# Interface review of a minibinder against MraZ

Target, the transcriptional regulator MraZ: MAVGFAGTYHQKVDGKGRVSVPLKMRRVIEAGDPDWDTEKGGTVHLVFGSHLKGYVQGYTVAQFARLEERILSLKESNPMRDRMQRMILGKSTPLDVDKSGRTILPKEIREKLGVDDAGMDLRYVGLGDRFEVWPAPDYVERVEVEDEAWLAEQGEGFNLLAALAED

Starting minibinder: SFEQFLANLSDEEVEKLAEQQKDVLKNMGLSQDEFKEIVAEAKKLLKAGKYKAAKKYVNDLKQIYDLYKASQDEALQ

This is the structural model for those sequences.
């Protein structure tokens, strides 16, 4: 069963980058990692390219492999191919997650999120084929506020799920 | 050991832990009923001597317990 990331979760990272992956997301990471080991844990991929403003995206091993395949399948004449290679593949890192879901965010990720010696409250958000990690207040201010404003523009009786029928 | 701790929990102790840990459980996306199911499965496998099969559930419960203990240490100071 190819279960994707879903839901919103809260975790704290300390000043040295130590953090736990939420259990429900760890189960998705496990399912997407053919080499997951109940004693050693496994791998998650984080993307921190400049197109992501103050947050990062995460992928299971399987999800990242599919993303890479799609990028590399673009025609060489497509001007976006090189850009995606640099911003997504070039600005990515595999991250070890132990059997209990613990990990250490590397320097590039700590800098991207703005983690200093005081640590930080993080918001983990599942989006199906990926998850995102945000500083918790930034998620409220930039995502929730923007989504509410967008909903207010849609008029009464708006049905979000109706968009699935348009494709 | 943590396995020994888990195997020796009574139903009443599991209920108490579920309530005590409810904020940690919520942050991880788990209900108290889901927590109890994980404990029950771990206890069943540990009692049967199926330690390798129990490892997945033990790892889940260890993650929850460690986060709970960490939150208690912060609250005390």
């Amino acid at each position: 069963m190819a279960v994707g990331f879903a839901g919103t979760y809260h975790q704290k990272v300390d000043g040295k980058g130590r953090v736990s992956v939420p259990l429900k997301m760890r189960r998705v990471i496990e399912a997407g990692d053919p080499d997951w080991d109940t004693e050693k844990g496994g791998t998650v991929h984080l993307v921190f390219g400049s197109h992501l403003k103050g947050y990062v995206q995460g992928y299971t091993v399987a999800q990242f492999a599919r993303l890479e395949e799609r990028i590399l399948s673009l025609k060489e004449s497509n001007p976006m191919r090189d850009r995606m290679q640099r911003m997504i593949l070039g600005k990515s890192t595999p991250l070890d997650v132990d059997k209990s879901g613990r990990t250490i965010l590397p320097k590039e990720i700590r800098e991207k999120l703005g983690v200093d010696d005081a640590g930080m409250d993080l918001r983990y958000v599942g989006l199906g084929d990926r998850f995102e990690v945000w500083p918790a207040p930034d998620y409220v201010e930039r995502v929730e506020v923007e989504d509410e404003a967008w909903l207010a523009e849609q008029g009464e009786g708006f049905n979000l799920l109706a968009a699935l029928a348009e494709d | 050991s943590f396995e020994q701790f888990l195997a020796n929990l009574s139903d009443e102790e599991v209920e108490k832990l579920a309530e005590q840990q409810k904020d940690v459980l919520k942050n991880m996306g788990l209900s108290q009923d889901e927590f109890k199911e994980i404990v029950a499965e771990a206890k069943k496998l540990l009692k049967a001597g199926k330690y390798k099969a129990a490892k997945k559930y033990v790892n889940d419960l260890k993650q929850i317990y460690d986060l709970y203990k960490a939150s208690q240490d912060e609250a005390l100071q």

All structures, and the effects of every sequence change, are computed predictions rather than measurements.

## p.Gly29His

This replacement is predicted to diminish binding, so the starting design remains the reference. Binder Gly29 sits in a loop, where its backbone hydrogen-bonds to target Lys24. With histidine, no reliable complex emerges, perhaps because the turn needs glycine's flexibility or small size.

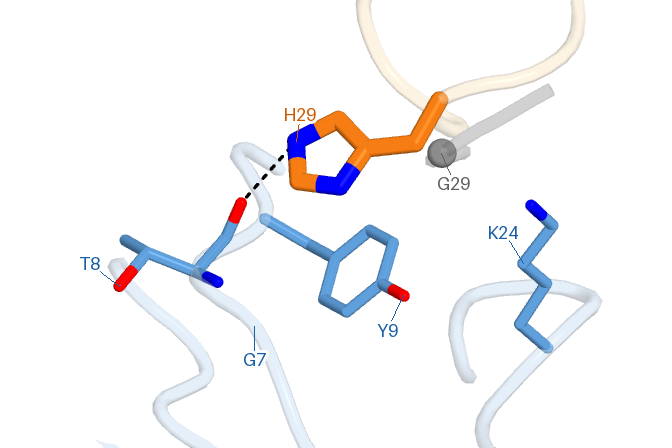
p.Gly29His near target Tyr9 and Lys24, with the old residue gray, the new one orange and target residues blue. Each close-up shows one of several predicted models, with close polar atoms joined by dashes; the text counts only contacts that most of the models share.

## p.Ala70Glu + p.Ser71Glu

Predicted affinity rises with this pair, which becomes the reference. Neither helix 4 position previously held a steady contact. Binder Glu70 now forms a salt bridge with target Arg102, taking over from binder Asp66, and binder Lys62 no longer brings its positive charge near that arginine. Binder Glu71 finds no lasting partner. Better charge matching may explain the gain, though neither replacement is tested alone.

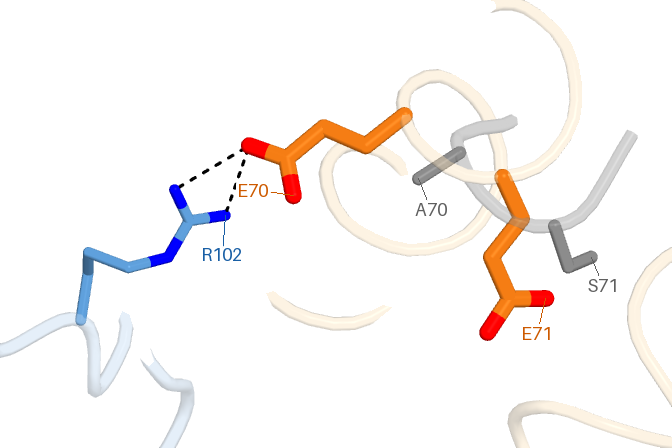
p.Ala70Glu + p.Ser71Glu with target Arg102.

## p.Gly29Phe + p.Leu30Tyr + p.Lys55Leu

Predicted binding is far weaker, and the reference stands. Aromatic rings replace binder loop residues Gly29, bonded to target Lys24, and Leu30, resting against target Leu23. In helix 4, leucine cannot reproduce binder Lys55's salt bridge to target Glu39. The candidate's placement is uncertain, so crowding and lost charge pairing are only plausible causes.

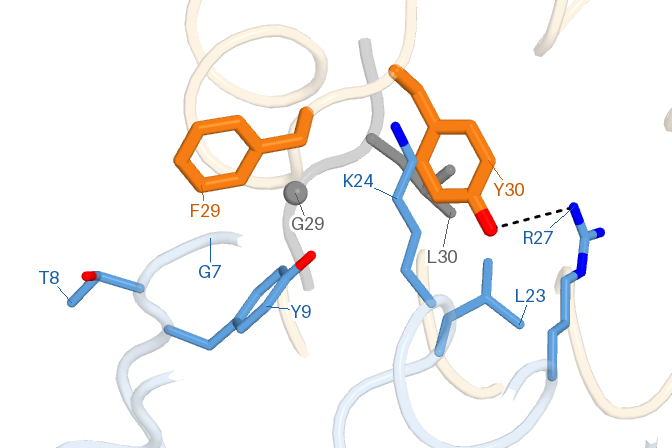
p.Gly29Phe + p.Leu30Tyr near target Tyr9, Leu23 and Lys24.

## p.Leu30Gln + p.Asp60Ser + p.Ile64Met

This combination is predicted to be severely damaging and is dropped. Binder Leu30, Asp60 and Ile64 all lie against target Leu23, and the aspartate also pairs with target Arg26 and Arg27. No dependable binding mode is found, possibly because both hydrophobic packing and charge attraction suffer.

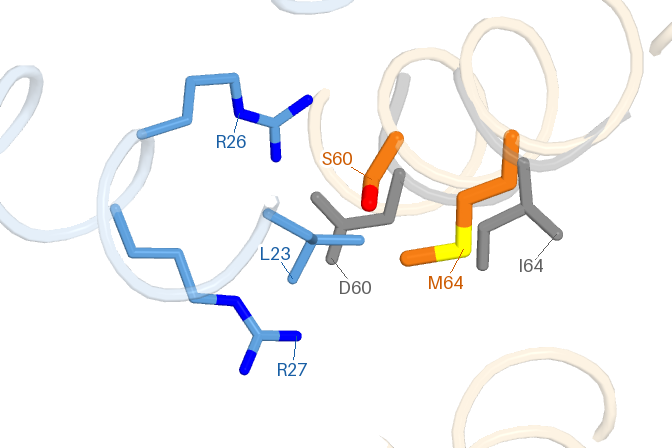
p.Asp60Ser + p.Ile64Met laid onto the reference pose, with target Leu23, Arg26 and Arg27.

## p.Asn27Lys + p.Lys55Arg + p.Asn59Phe

Predicted affinity falls sharply, leaving the reference unchanged. There, binder Asn27 touches target His10, binder Lys55 pairs with target Glu39, and binder Asn59 hydrogen-bonds to the backbone of target Thr38. Arginine preserves the charge, whereas a phenylalanine side chain cannot supply that hydrogen bond. Without a trustworthy pose, the cause remains unresolved.

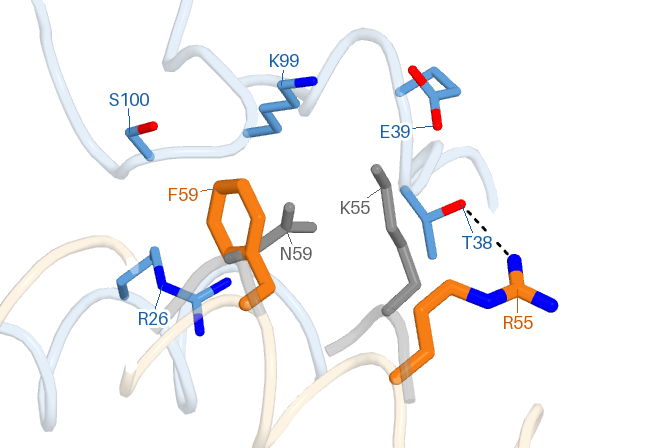
p.Lys55Arg + p.Asn59Phe near target Thr38, Glu39 and Lys99.

## p.Lys55Ala + p.Asn59Glu + p.Gln63Glu

These replacements are predicted to diminish binding greatly and are not kept. Binder Gln63, in helix 4, hydrogen-bonds to target Ser20 and Arg26 and the backbones of target Val21 and Ser100. Unlike the amides they replace, the glutamates cannot donate hydrogen bonds, and alanine forfeits the bridge to target Glu39. Any of these losses could explain why the candidate fails to dock convincingly.

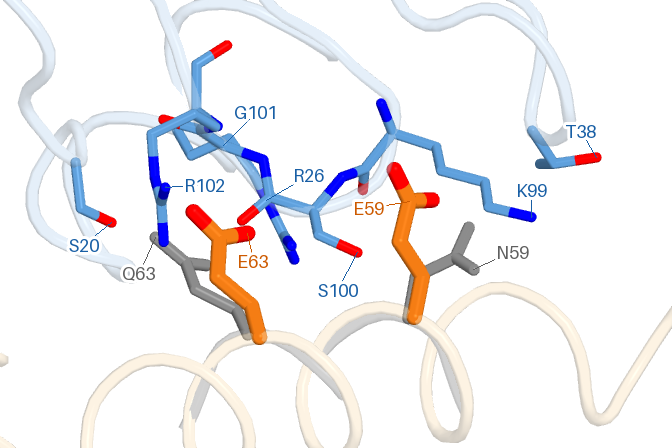
p.Asn59Glu + p.Gln63Glu laid onto the reference pose, with target Arg26, Thr38 and Ser100.

## p.Met28Asn

This replacement is predicted to boost binding greatly and enters the reference. Binder Met28, ending helix 2, leaned on target Pro22 and Leu23. Asparagine still touches that leucine but also hydrogen-bonds to its backbone, while its own backbone bonds to that of target Lys24. Binder Asp66 regains its bridge to target Arg102. The shorter, polar side chain probably lets the main chains meet more closely.

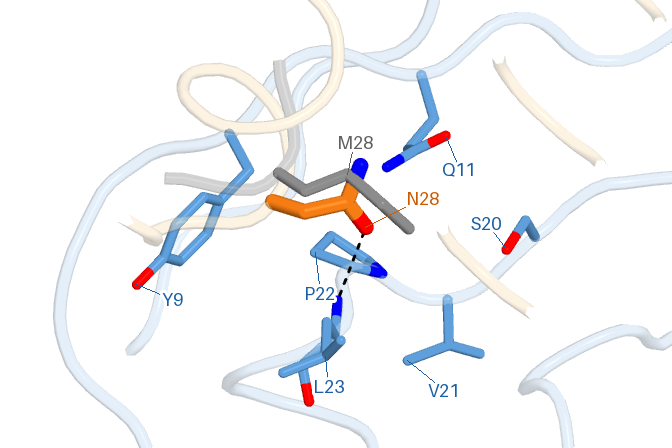
p.Met28Asn beside target Val21, Pro22 and Leu23.

## p.Asn27Val + p.Asp60Gln + p.Gln63Phe

Predicted binding is much weaker, so the candidate is set aside. Binder Asn27 only grazes the target, but binder Asp60 and Gln63 both engage target Arg26. Neutralizing the first of these partners and making the second aromatic likely dismantles that network, although no credible complex is available to show it.

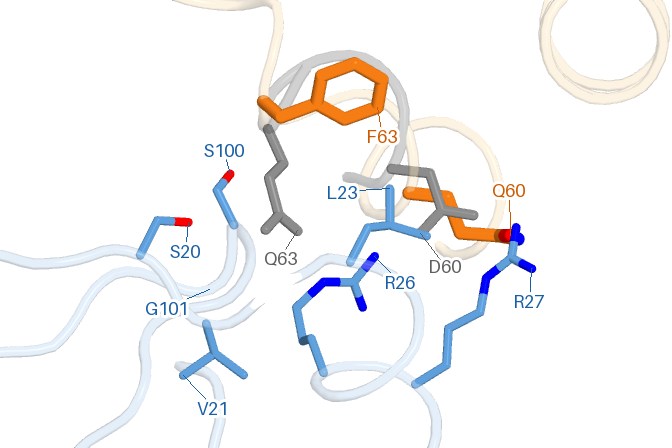
p.Asp60Gln + p.Gln63Phe laid onto the reference pose, with target Val21, Arg26 and Arg27.

## p.Ser31Thr + p.Leu67Gly + p.Leu76Gln

This set is predicted to be advantageous and is carried forward. Binder positions 31, in the loop, and 76, in helix 4, have no steady contacts before or after. Target Ser20 loses its packing against binder Leu67 and its hydrogen bond to binder Gln63, while binder Asn27 gains a backbone hydrogen bond to target Gln11. Removing bulk may let the binder settle differently, but the contacts do not clearly explain the gain.

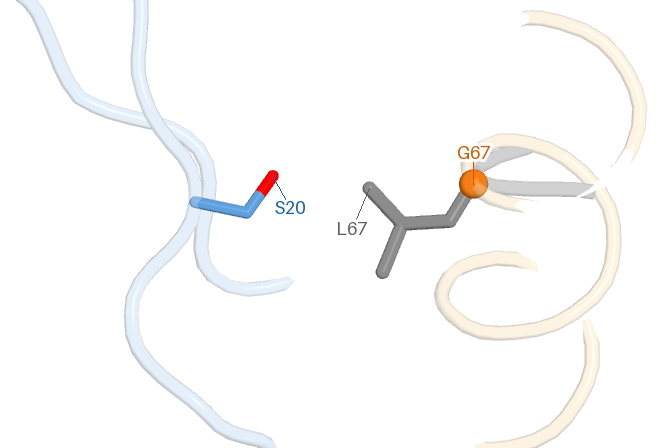
p.Leu67Gly beside target Ser20.

## p.Asn27Tyr + p.Gln63Asn

Predicted affinity falls steeply, and the reference is retained. Binder Tyr27 keeps the backbone bond to target Gln11 and touches target Ser20. Binder Asn63 bonds to target Lys99 and Ser100 instead of Val21 and Arg26. The pose shifts, rearranging binder Asn28's hydrogen bonds too. Glutamine's extra reach may matter, though the tyrosine could also drive the movement.

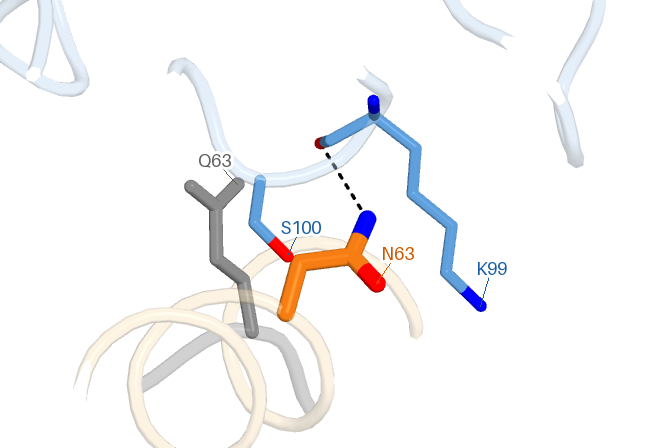
p.Gln63Asn near target Lys99 and Ser100, with the reference binder laid onto the new pose.

## p.Leu30Ala

This replacement is predicted to diminish binding and is not adopted. Alanine loses the contact that binder Leu30 makes with target Leu23. Binder Asp66 and Glu70 gain contacts with target Arg102, but these apparently cannot offset the missing hydrophobic cover.

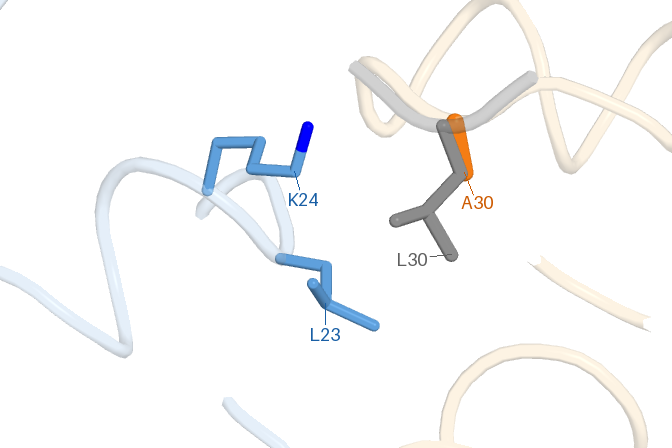
p.Leu30Ala beside target Leu23 and Lys24.

## p.Asn28Glu

Predicted binding is weaker with glutamate, so binder Asn28 stays. The contacts with target Leu23 and Lys24 persist, and a main-chain bond to that leucine is even added. Contacts therefore do not explain the loss; placing a charge against the target backbone may be costly.

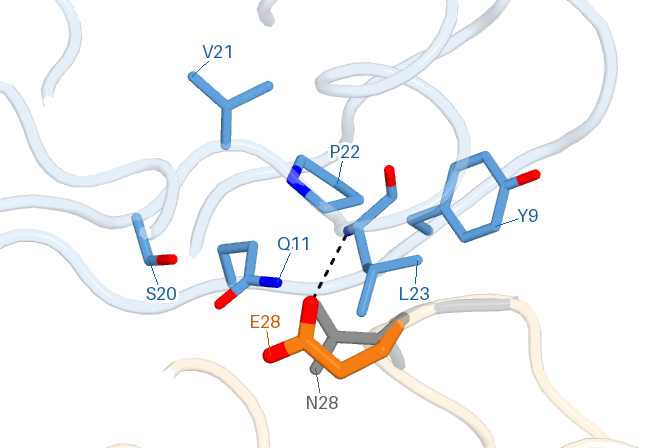
p.Asn28Glu near target Gln11, Pro22 and Leu23.

## p.Asn28Asp + p.Ile38Leu

The pair is predicted to be damaging and is discarded. Binder Asp28 reproduces asparagine's contacts, and binder position 38, in helix 3, merely brushes target Arg27 with either side chain. The result fits a penalty for negative charge at binder position 28, although the leucine may contribute.

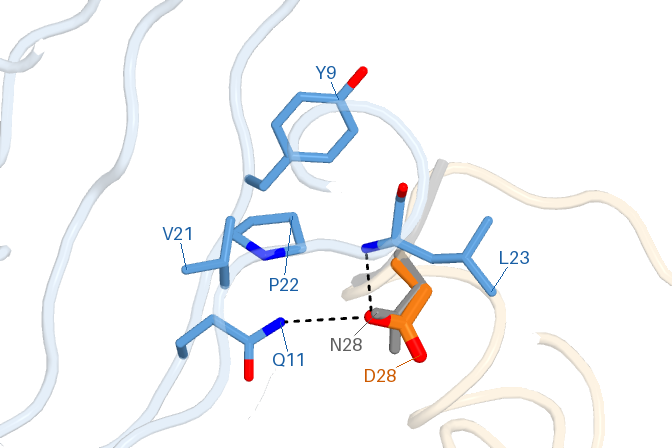
p.Asn28Asp near target Val21, Pro22 and Leu23.

## p.Gly29Gln + p.Ile38Trp + p.Gln63Leu

Predicted affinity falls a long way, and the reference holds. Leucine cannot make binder Gln63's side-chain hydrogen bonds to target Val21 and Arg26. The binder also loses its loop glycine at target Lys24 and gains bulk near target Arg27. The modelled arrangement is too uncertain to separate these effects.

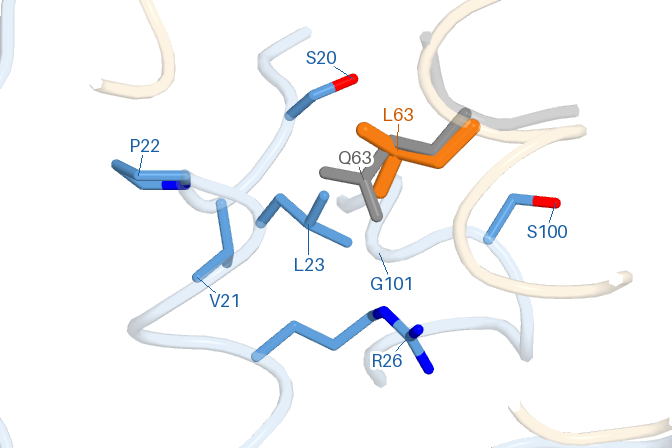
p.Gln63Leu among target Val21, Leu23, Arg26 and Ser100.

## p.Asn28Pro + p.Glu34Met

These replacements are predicted to be highly damaging and go no further. Proline lacks both the side-chain amide and the backbone NH of binder Asn28, which bonds to target Leu23 and Lys24. Methionine in helix 3 cannot keep binder Glu34's salt bridge to that lysine. Either change could account for the absence of a reliable pose.

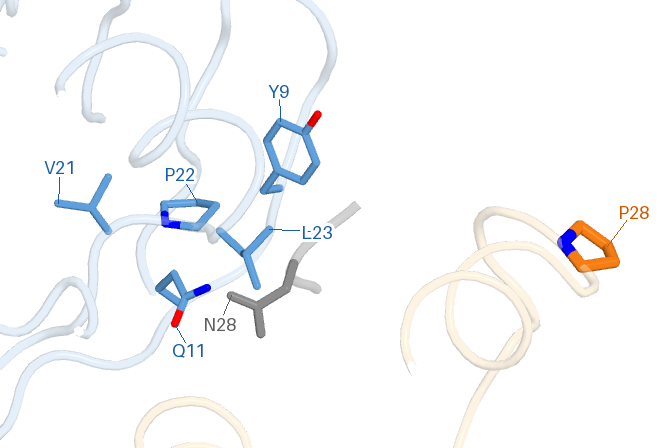
p.Asn28Pro laid onto the reference pose, with target Pro22 and Leu23.

## p.Asp60Ser

Predicted binding is far weaker, so binder Asp60 is kept. Serine manages a hydrogen bond to target Arg26 but loses the salt bridges to target Arg26 and Arg27, along with the contact with target Leu23. As a lone replacement, it strongly suggests that this basic patch needs an acidic partner.

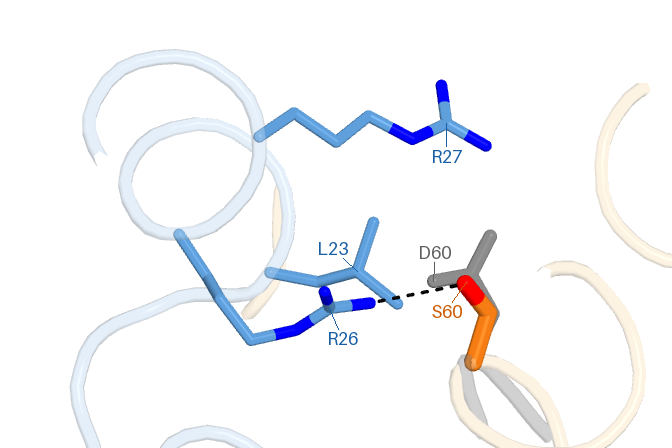
p.Asp60Ser facing target Leu23, Arg26 and Arg27.

## p.Asn59His + p.Gln63Tyr

This pair is predicted to diminish binding substantially and is not retained. Binder Asn59 and Gln63 reach the target backbone at Thr38 and Val21, respectively. The new rings can form hydrogen bonds, but probably not with the same geometry, and the candidate has no well-defined placement.

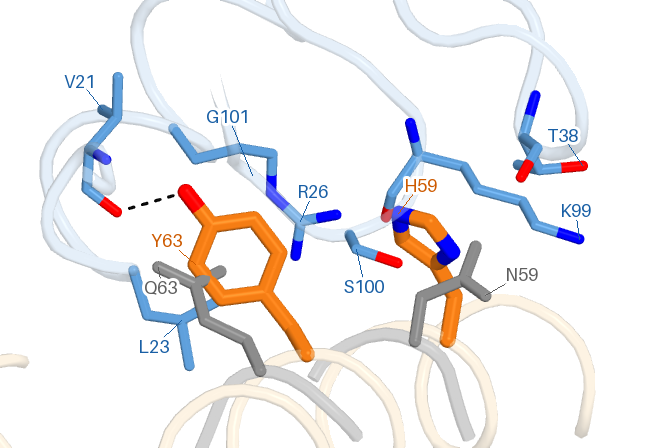
p.Asn59His + p.Gln63Tyr near target Val21, Arg26, Thr38 and Lys99.

## The resulting design and what the predictions favor

The best design carries p.Met28Asn + p.Ser31Thr + p.Leu67Gly + p.Ala70Glu + p.Ser71Glu + p.Leu76Gln. Its interface is confidently modelled, and its predicted binding is far stronger than at the start.

Final sequence: SFEQFLANLSDEEVEKLAEQQKDVLKNNGLTQDEFKEIVAEAKKLLKAGKYKAAKKYVNDLKQIYDGYKEEQDEAQQ

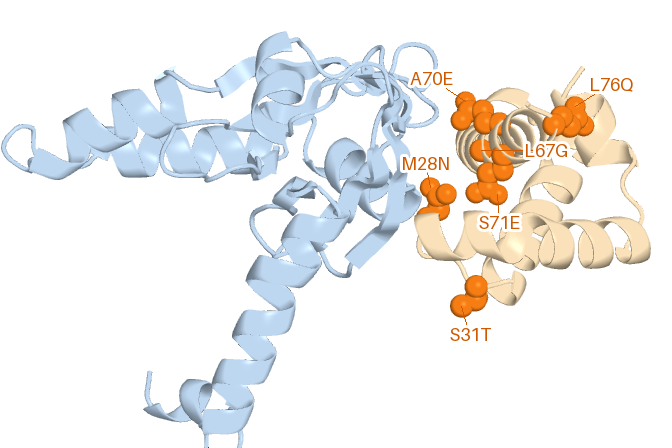
The final complex, with the target pale blue, the binder pale orange and side chains that differ from the start as orange spheres.

The predictions favor a binder that surrounds target Leu23 and satisfies the polar groups beside it. On the binder, that means a small neutral amide at 28 and glycine at 29 for hydrogen bonding at target Leu23 and Lys24, a leucine-sized hydrophobe at 30, and an acid at 60 facing target Arg26 and Arg27. Single replacements support each preference.

Evidence from combined replacements is less direct, but favors keeping binder Asn59 and Gln63 for bonds to the target backbone, binder Ile64 for packing, and binder Glu34 and Lys55 opposite target Lys24 and Glu39. Target Arg102 pairs with a nearby binder acid, which in the final model is Asp66 rather than Glu70.

The predictions disfavor negative charge at binder position 28, bulk at 29, a trimmed side chain at 30 and loss of the charge at 60. Every candidate that replaces binder Gln63 also has much weaker predicted binding.